The surface this nanobody covers on its target, a DUF1508 domain-containing protein from Amycolatopsis, is a helix flanked by strands and loops, with nonpolar side chains lying between charged ones. All structures and binding effects here come from computation, and none has been measured. Numbering runs sequentially along each chain and follows no antibody scheme.

Target: MAAARFQIFRAESDRVLWRFLSANNRSIARSAEDFPDPGACMVSLKELIRVVDTASILTVRTGQGLWRWQLRAGSADLAVSGRQYQRRIRASDAGSAFQDLAGKVQDVADLRAVSFDRTGT

Starting design: QVQLQESGGGLVQPGGSLRLSCAASGSLFSVPFVGWYRQVPGKERELVATIFSNGDTFFADSARGRFTISRGNAKNTVYLQMNNLKPEDTAVYYCWSFYFKKGGPDTWGQGTQVTVSS

Backbone model:
């Protein structure tokens, strides 16, 4: 069984993102932006890990009456929830849980599952 | 902390080939990826190719189909094989190891010049 981990992947249009996966491969979070290449994506992920403990979790209501969370540092959104939630408190709790998990990362050994998924079609 | 040294650059005619090496003082298999970047004076560095710890690779559009990237048997070396070189490949080539440590800097090599001219 895999641990919770970050993964870099290629989306359609050859853009690159990161996502944070649960131990059972559910998407918890993803990068708020996409990137032209894995290097740019890793720089953004490094910044996320640096600030995650002090960043703000914001909840945003979608056009369908559901909720998602965003992680914001200063004026920049760095991460968004991998799914939507029926209630605001569930989105808020999920965002805080992501902060707790990501806040435990201290070096590349803690990111052991960082990999590149070439499937993008 | 990993220290990086590039080598293998030089002058080559269009259509030629070069093999660049990135040698490290520690194991490159312990980092999430090693990237090759290039820089033309006055421009920002651009990613050319990446090899991840799981062996997956990425190539910029300008490199796809012409370049390959691999790890050496000694685990301290990454190679960039550049084939069918074009004048627009002229640049200083750097290897880069994304050495994530909370609060720590990235590691760059010193660079190796590649010149493609007739």
């Amino acid at each position: 069984m895999a641990a919770a981990r970050f993964q870099i992947f290629r989306a359609e249009s050859d853009r690159v993102l990161w996502r944070f996966l649960s131990a059972n491969n559910r998407s918890i979070a993803r990068s708020a932006e996409d990137f032209p290449d894995p290097g740019a994506c890793m720089v953004s992920l490094k910044e996320l890990i640096r600030v995650v403990d002090t960043a703000s979790i914001l909840t945003v209501r979608t056009g369908q009456g559901l909720w998602r969370w965003q992680l914001r540092a200063g004026s920049a959104d760095l991460a968004v929830s991998g799914r939507q939630y029926q209630r605001r408190i569930r989105a808020s709790d999920a965002g805080s849980a992501f902060q707790d998990l990501a806040g435990k990362v201290q070096d590349v050994a803690d990111l052991r599952a960082v990999s590149f998924d070439r499937t993008g079609t | 902390q990993v220290q990086l040294q590039e080598s293998g650059g030089g002058l080559v005619q269009p259509g030629g080939s070069l093999r660049l090496s990135c040698a490290a003082s520690g194991s490159l298999f312990s980092v999430p990826f090693v990237g090759w970047y290039r820089q033309v004076p006055g421009k920002e560095r651009e990613l050319v190719a990446t090899i991840f710890s799981n062996g997956d690779t990425f190539f910029a559009d300008s490199a796809r189909g012409r370049f390959t990237i691999s790890r050496g048997n000694a685990k301290n070396t990454v190679y960039l094989q550049m084939n069918n070189l074009k004048p627009e490949d002229t640049a200083v080539y750097y290897c880069w190891s994304f050495y994530f440590k909370k609060g720590g800097p990235d590691t760059w090599g010193q660079g190796t010049q590649v010149t493609v001219s007739s």

At the start, the binder's CDR1 lies against target M42 and V108, while CDR2 covers the patch around P38 and F116. CDR3 reaches along the helix, forming salt bridges with target K46 and D53. Each candidate makes replacements in the binder and is compared with the best design so far.

S30N with P32V, both in CDR1, leaves predicted affinity about level. N30 only grazes target V108, and V32 keeps the proline's contact with V108 while exchanging M42 for L111. One nonpolar contact seems to substitute for another, and the starting design stays.

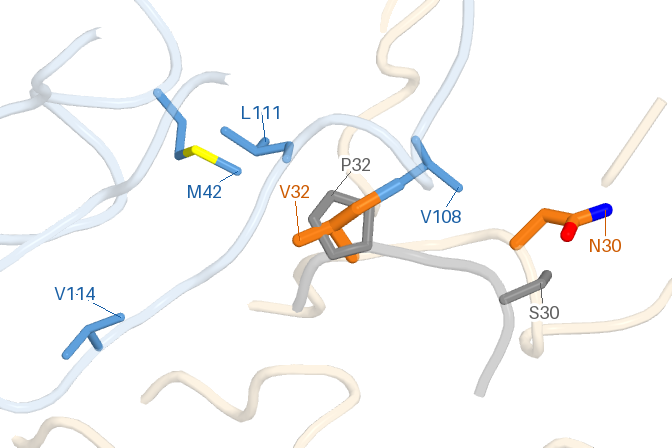
S30N and P32V near target M42, V108 and L111, with old side chains gray, new ones orange and target residues blue. The close-ups each come from a single predicted structure, whose polar contacts are dashed; the description keeps to bonds found in a majority of the models.

P32K also ranks about the same. The lysine stays against target V108 and forms a salt bridge with D107, but leaves M42. The new charge pair may only offset the lost packing.

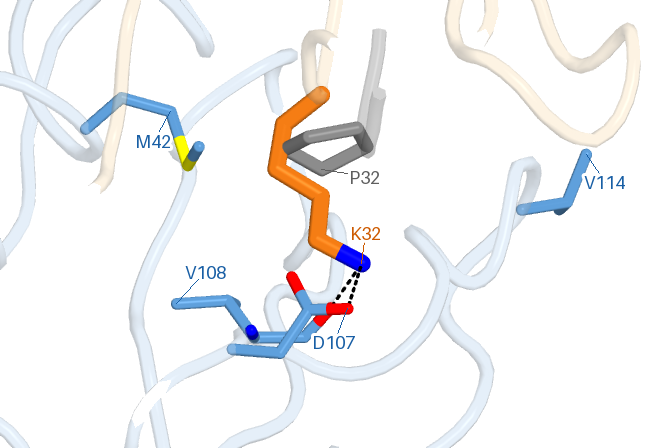
P32K with target M42, D107 and V108.

F33S with F100L is less likely to bind, by the model. In CDR1, serine loses the ring's contact with target M42. In CDR3, leucine keeps target I49 and L111 but trades V105 for K46. The binder shifts and its P32 loses contact, though either replacement could be responsible.

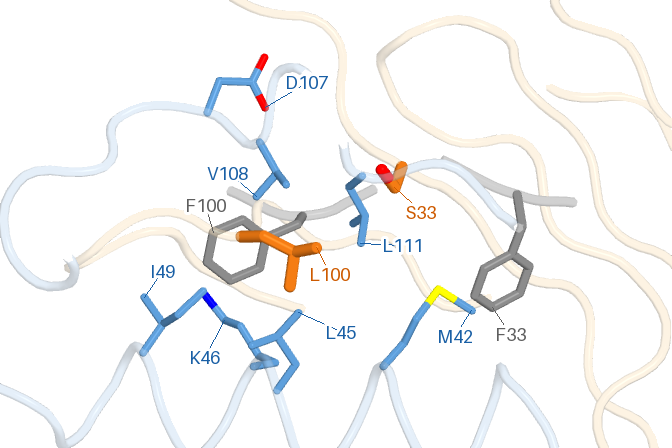
F33S and F100L with target M42, K46, I49 and L111.

With F98L, in CDR3, the ranking hardly moves. Leucine meets target M42 and K46 just as phenylalanine does, so an aromatic ring appears unnecessary here. The starting design is retained.

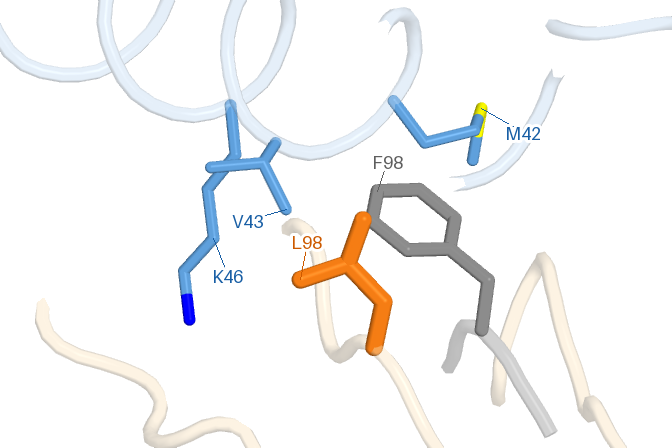
F98L with target M42, V43 and K46.

Predicted affinity falls with S30W and F58V, and the model cannot place the binder reliably. S30 has no stable contact to lose, whereas F58, in CDR2, spans target R10, D37, P38 and F116. Valine may be too small for that patch, but the bulky tryptophan could also interfere.

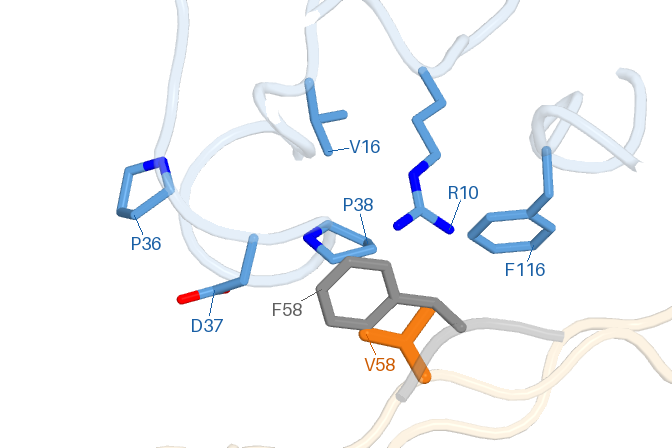
F58V with target R10, D37, P38 and F116.

F98D ranks worse, again without a dependable binding mode. Aspartate might pair with target K46, but it puts a charge where phenylalanine covers M42. Since leucine is tolerated, the position probably needs nonpolar character.

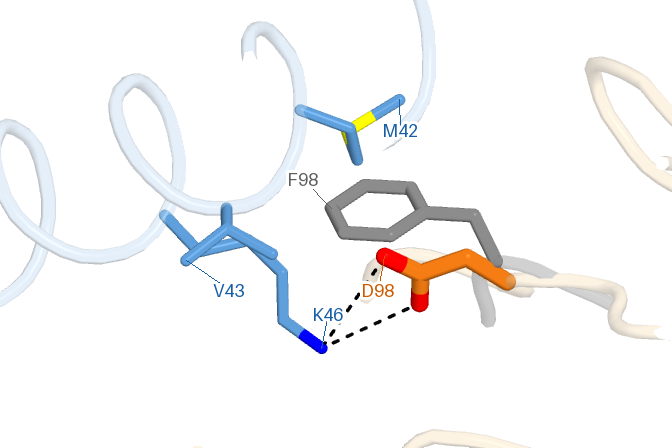
F98D with target M42, V43 and K46.

K101N with D106Y, both in CDR3, makes binding far less likely, by the model, and leaves the placement uncertain. K101 only brushes target Q106, while the binder's D106 forms a salt bridge with target K46. Losing that bridge is a plausible cause, though it is not tested alone.

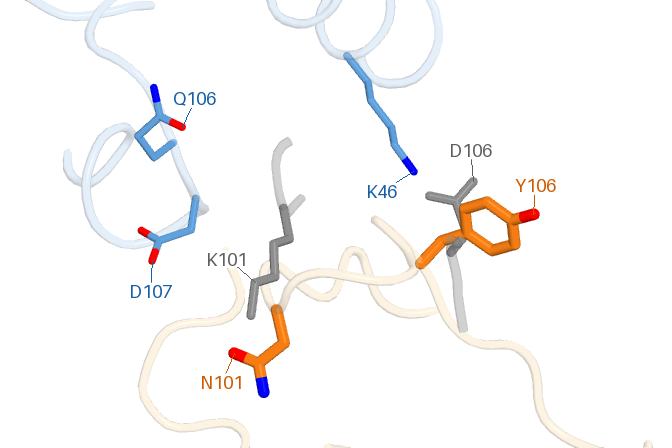
K101N and D106Y, overlaid on the earlier design's pose, with target K46, Q106 and D107.

Y99F with F100L raises predicted affinity. Neither ring at 99 makes a lasting contact. L100 keeps target V105 and L111 and reaches L45 in place of I49, while binder N54 gains a hydrogen bond to the backbone of target A113. Leucine may fit this nonpolar cluster better, although the credit is shared. Both replacements enter the best design so far.

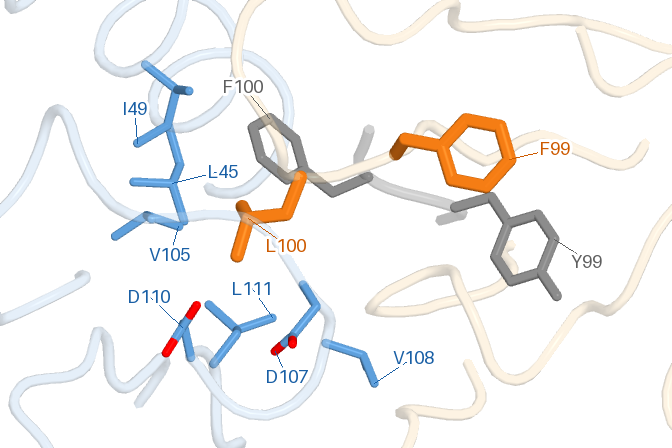
Y99F and F100L with target L45, I49, V105 and L111.

L100Y ranks worse. Tyrosine leaves target L45 and L111 and lies against I49 and the V105 to V108 stretch, and binder F58 loses target F116. The larger, more polar ring apparently cannot settle where leucine does.

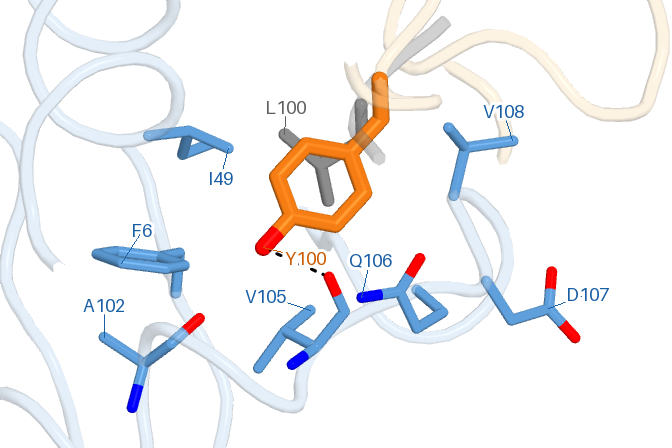
L100Y with target I49, V105, Q106, D107 and V108.

P32S with L100F lowers predicted affinity. Serine touches target V108 instead of M42 and L111. Phenylalanine, like tyrosine, gives up target L45 and L111, and the hydrogen bond from binder N54 disappears. This fits a preference for leucine, though serine may contribute.

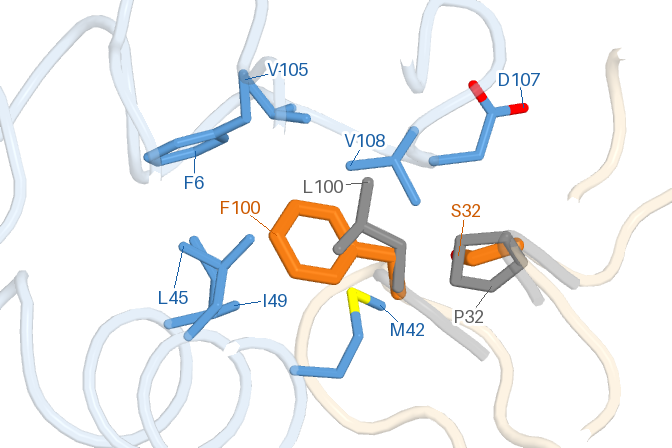
P32S and L100F with target M42, L45, I49, V105 and V108.

The ranking is far worse for P32I with F58Y, which yields no trustworthy pose. Proline's contacts with target M42 and L111 and phenylalanine's with D37, P38 and F116 are both at stake. A branched side chain or an added hydroxyl might fit poorly, but the old contacts do not explain so large a drop.

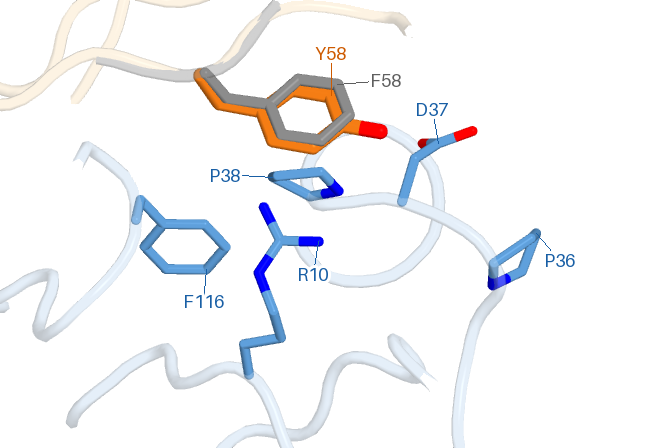
F58Y, overlaid on the earlier design's pose, with target D37, P38 and F116.

F58S with G104R sends predicted affinity sharply down, and the binder's position is unresolved. Serine removes the ring covering target P38 and F116. Arginine brings a positive charge to a CDR3 position that skims target K46. Either lost packing or repulsion could account for the result.

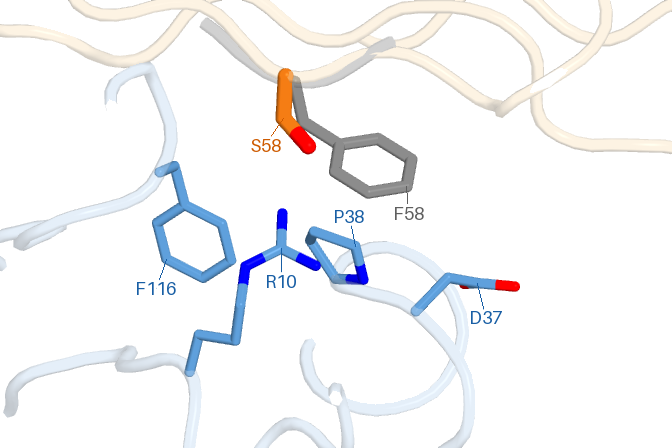
F58S, overlaid on the earlier design's pose, with target D37, P38 and F116.

F58W with K101R is more likely to bind, by the model. Tryptophan keeps target D37, P38 and F116, perhaps covering them more fully. Arginine rests against target Q106, which lysine only grazes, and binder L100 picks up target I49. Their effects cannot be separated, and both are carried forward.

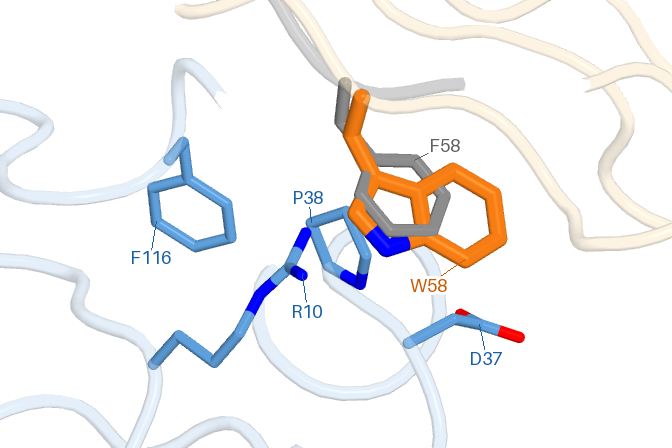
F58W with target R10, D37, P38 and F116.

F33Y with G104P ranks far worse. Tyrosine moves off target M42 onto V43 and S44, and proline loses glycine's light touch on K46. The binder shifts, pulling its F52 away from target I8 and F116. The hydroxyl may be unwelcome near M42, or proline may distort CDR3.

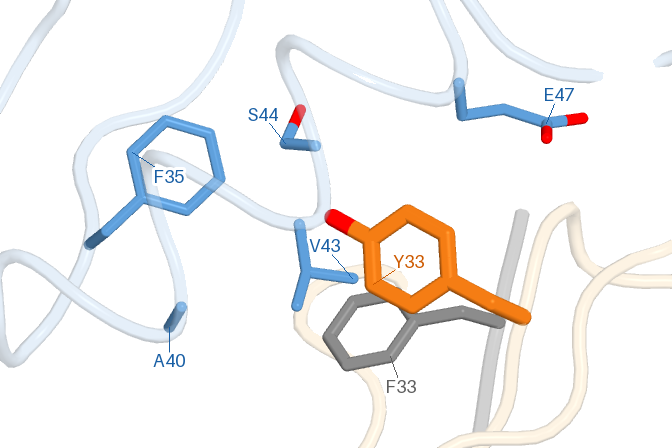
F33Y with target V43 and S44, the old binder overlaid on the new pose.

Predicted affinity drops with F29V and L100A. In CDR1, valine loses only a faint contact with target V108. Alanine gives up target L45, I49 and V105 and touches V108 instead. An underfilled cluster is the likelier explanation, although the two changes come together.

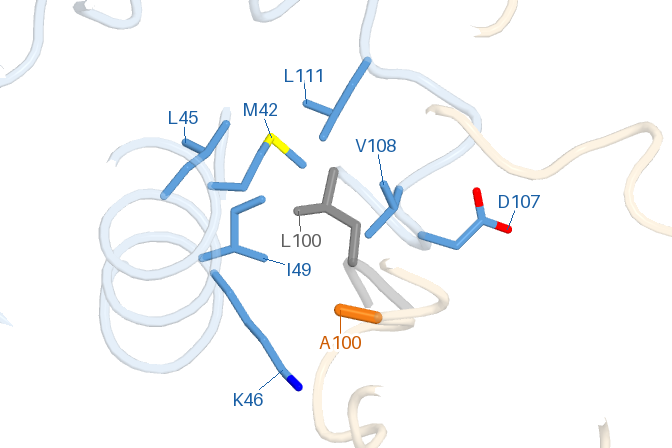
L100A with target L45, I49, V108 and L111.

P32N ranks better. Asparagine leaves target M42 but keeps L111, and it both touches V108 and hydrogen bonds to its backbone, which proline cannot do. Binder F99 also comes against target D107 and V108. The new bond probably anchors this edge, and N32 joins the best design so far.

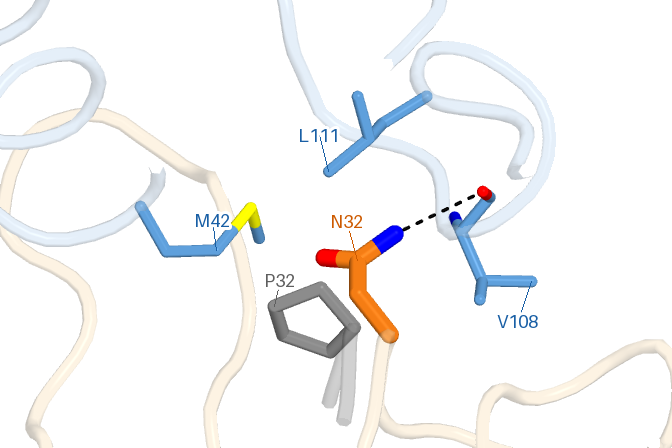
P32N with target M42, V108 and L111.

W58F with K102R is far less likely to bind, by the model. The smaller ring loses target F116 and meets R10, and binder N54 loses its hydrogen bond. In CDR3, arginine keeps the salt bridge to target D53 but leaves I49 for target G103. The result is consistent with tryptophan helping, without isolating it.

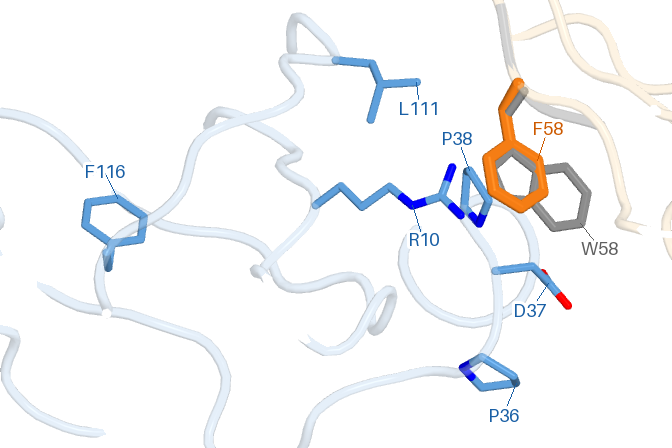
W58F with target R10, D37, P38 and F116.

Predicted affinity rises with F98L and G104D. Leucine preserves the contacts with target M42 and K46. Where glycine only skims K46, D104 forms a backbone hydrogen bond with it, as does binder F99. An acid plausibly suits the lysine's surroundings, and F98L alone was neutral, but that was in an earlier design. Both replacements are kept.

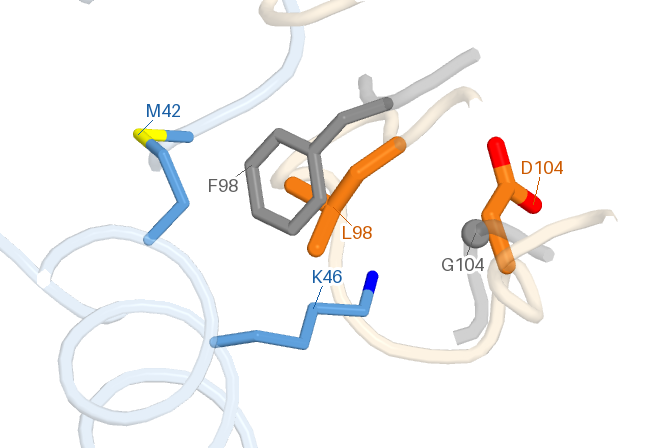
F98L and G104D with target M42 and K46.

P105D makes little difference to the ranking. Neither residue at this CDR3 position holds any contact with the target, so the proline stays.

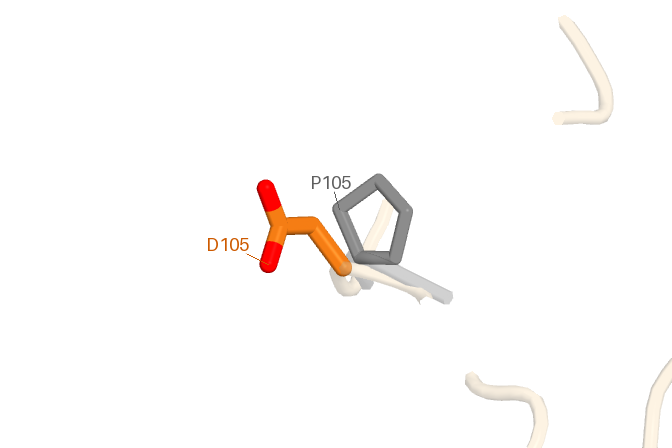
P105D, with no target residue near enough to be drawn.

The best design overall carries P32N, F58W, F98L, Y99F, F100L, K101R and G104D. It ranks far better than the start, and its predicted interface is confident.

Final design: QVQLQESGGGLVQPGGSLRLSCAASGSLFSVNFVGWYRQVPGKERELVATIFSNGDTWFADSARGRFTISRGNAKNTVYLQMNNLKPEDTAVYYCWSLFLRKGDPDTWGQGTQVTVSS

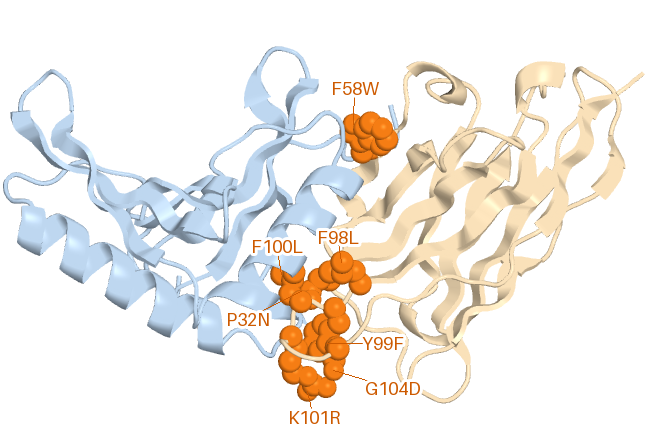
The final complex, with the target pale blue, the binder pale orange and side chains that differ from the start as orange spheres.

Against this target, the predictions favor nonpolar cover of the helix and the patch beside it. That means leucine at binder position 100 against target M42, L45 and L111, leucine or phenylalanine at 98 against M42 and K46, and phenylalanine at 33 over P38 and M42. In CDR2, tryptophan at 58 and F52, which is never varied, cover target P38 and F116.

Around this core, the favored design places polar partners. Binder N32 and N54 hydrogen bond to the backbone of target V108 and A113, and R101 lies against target Q106. Binder F99, R101 and D104 make backbone hydrogen bonds with target K46, while K102 pairs with target D53 and D56 with target R118.

The predictions argue most directly against aspartate at 98 and tyrosine at 100. With less certainty, because these come in pairs, they discourage small residues at 33, 58 and 100, tyrosine at 33, 58 or 106, and arginine at 102 or 104. Proline at 104 is similarly suspect.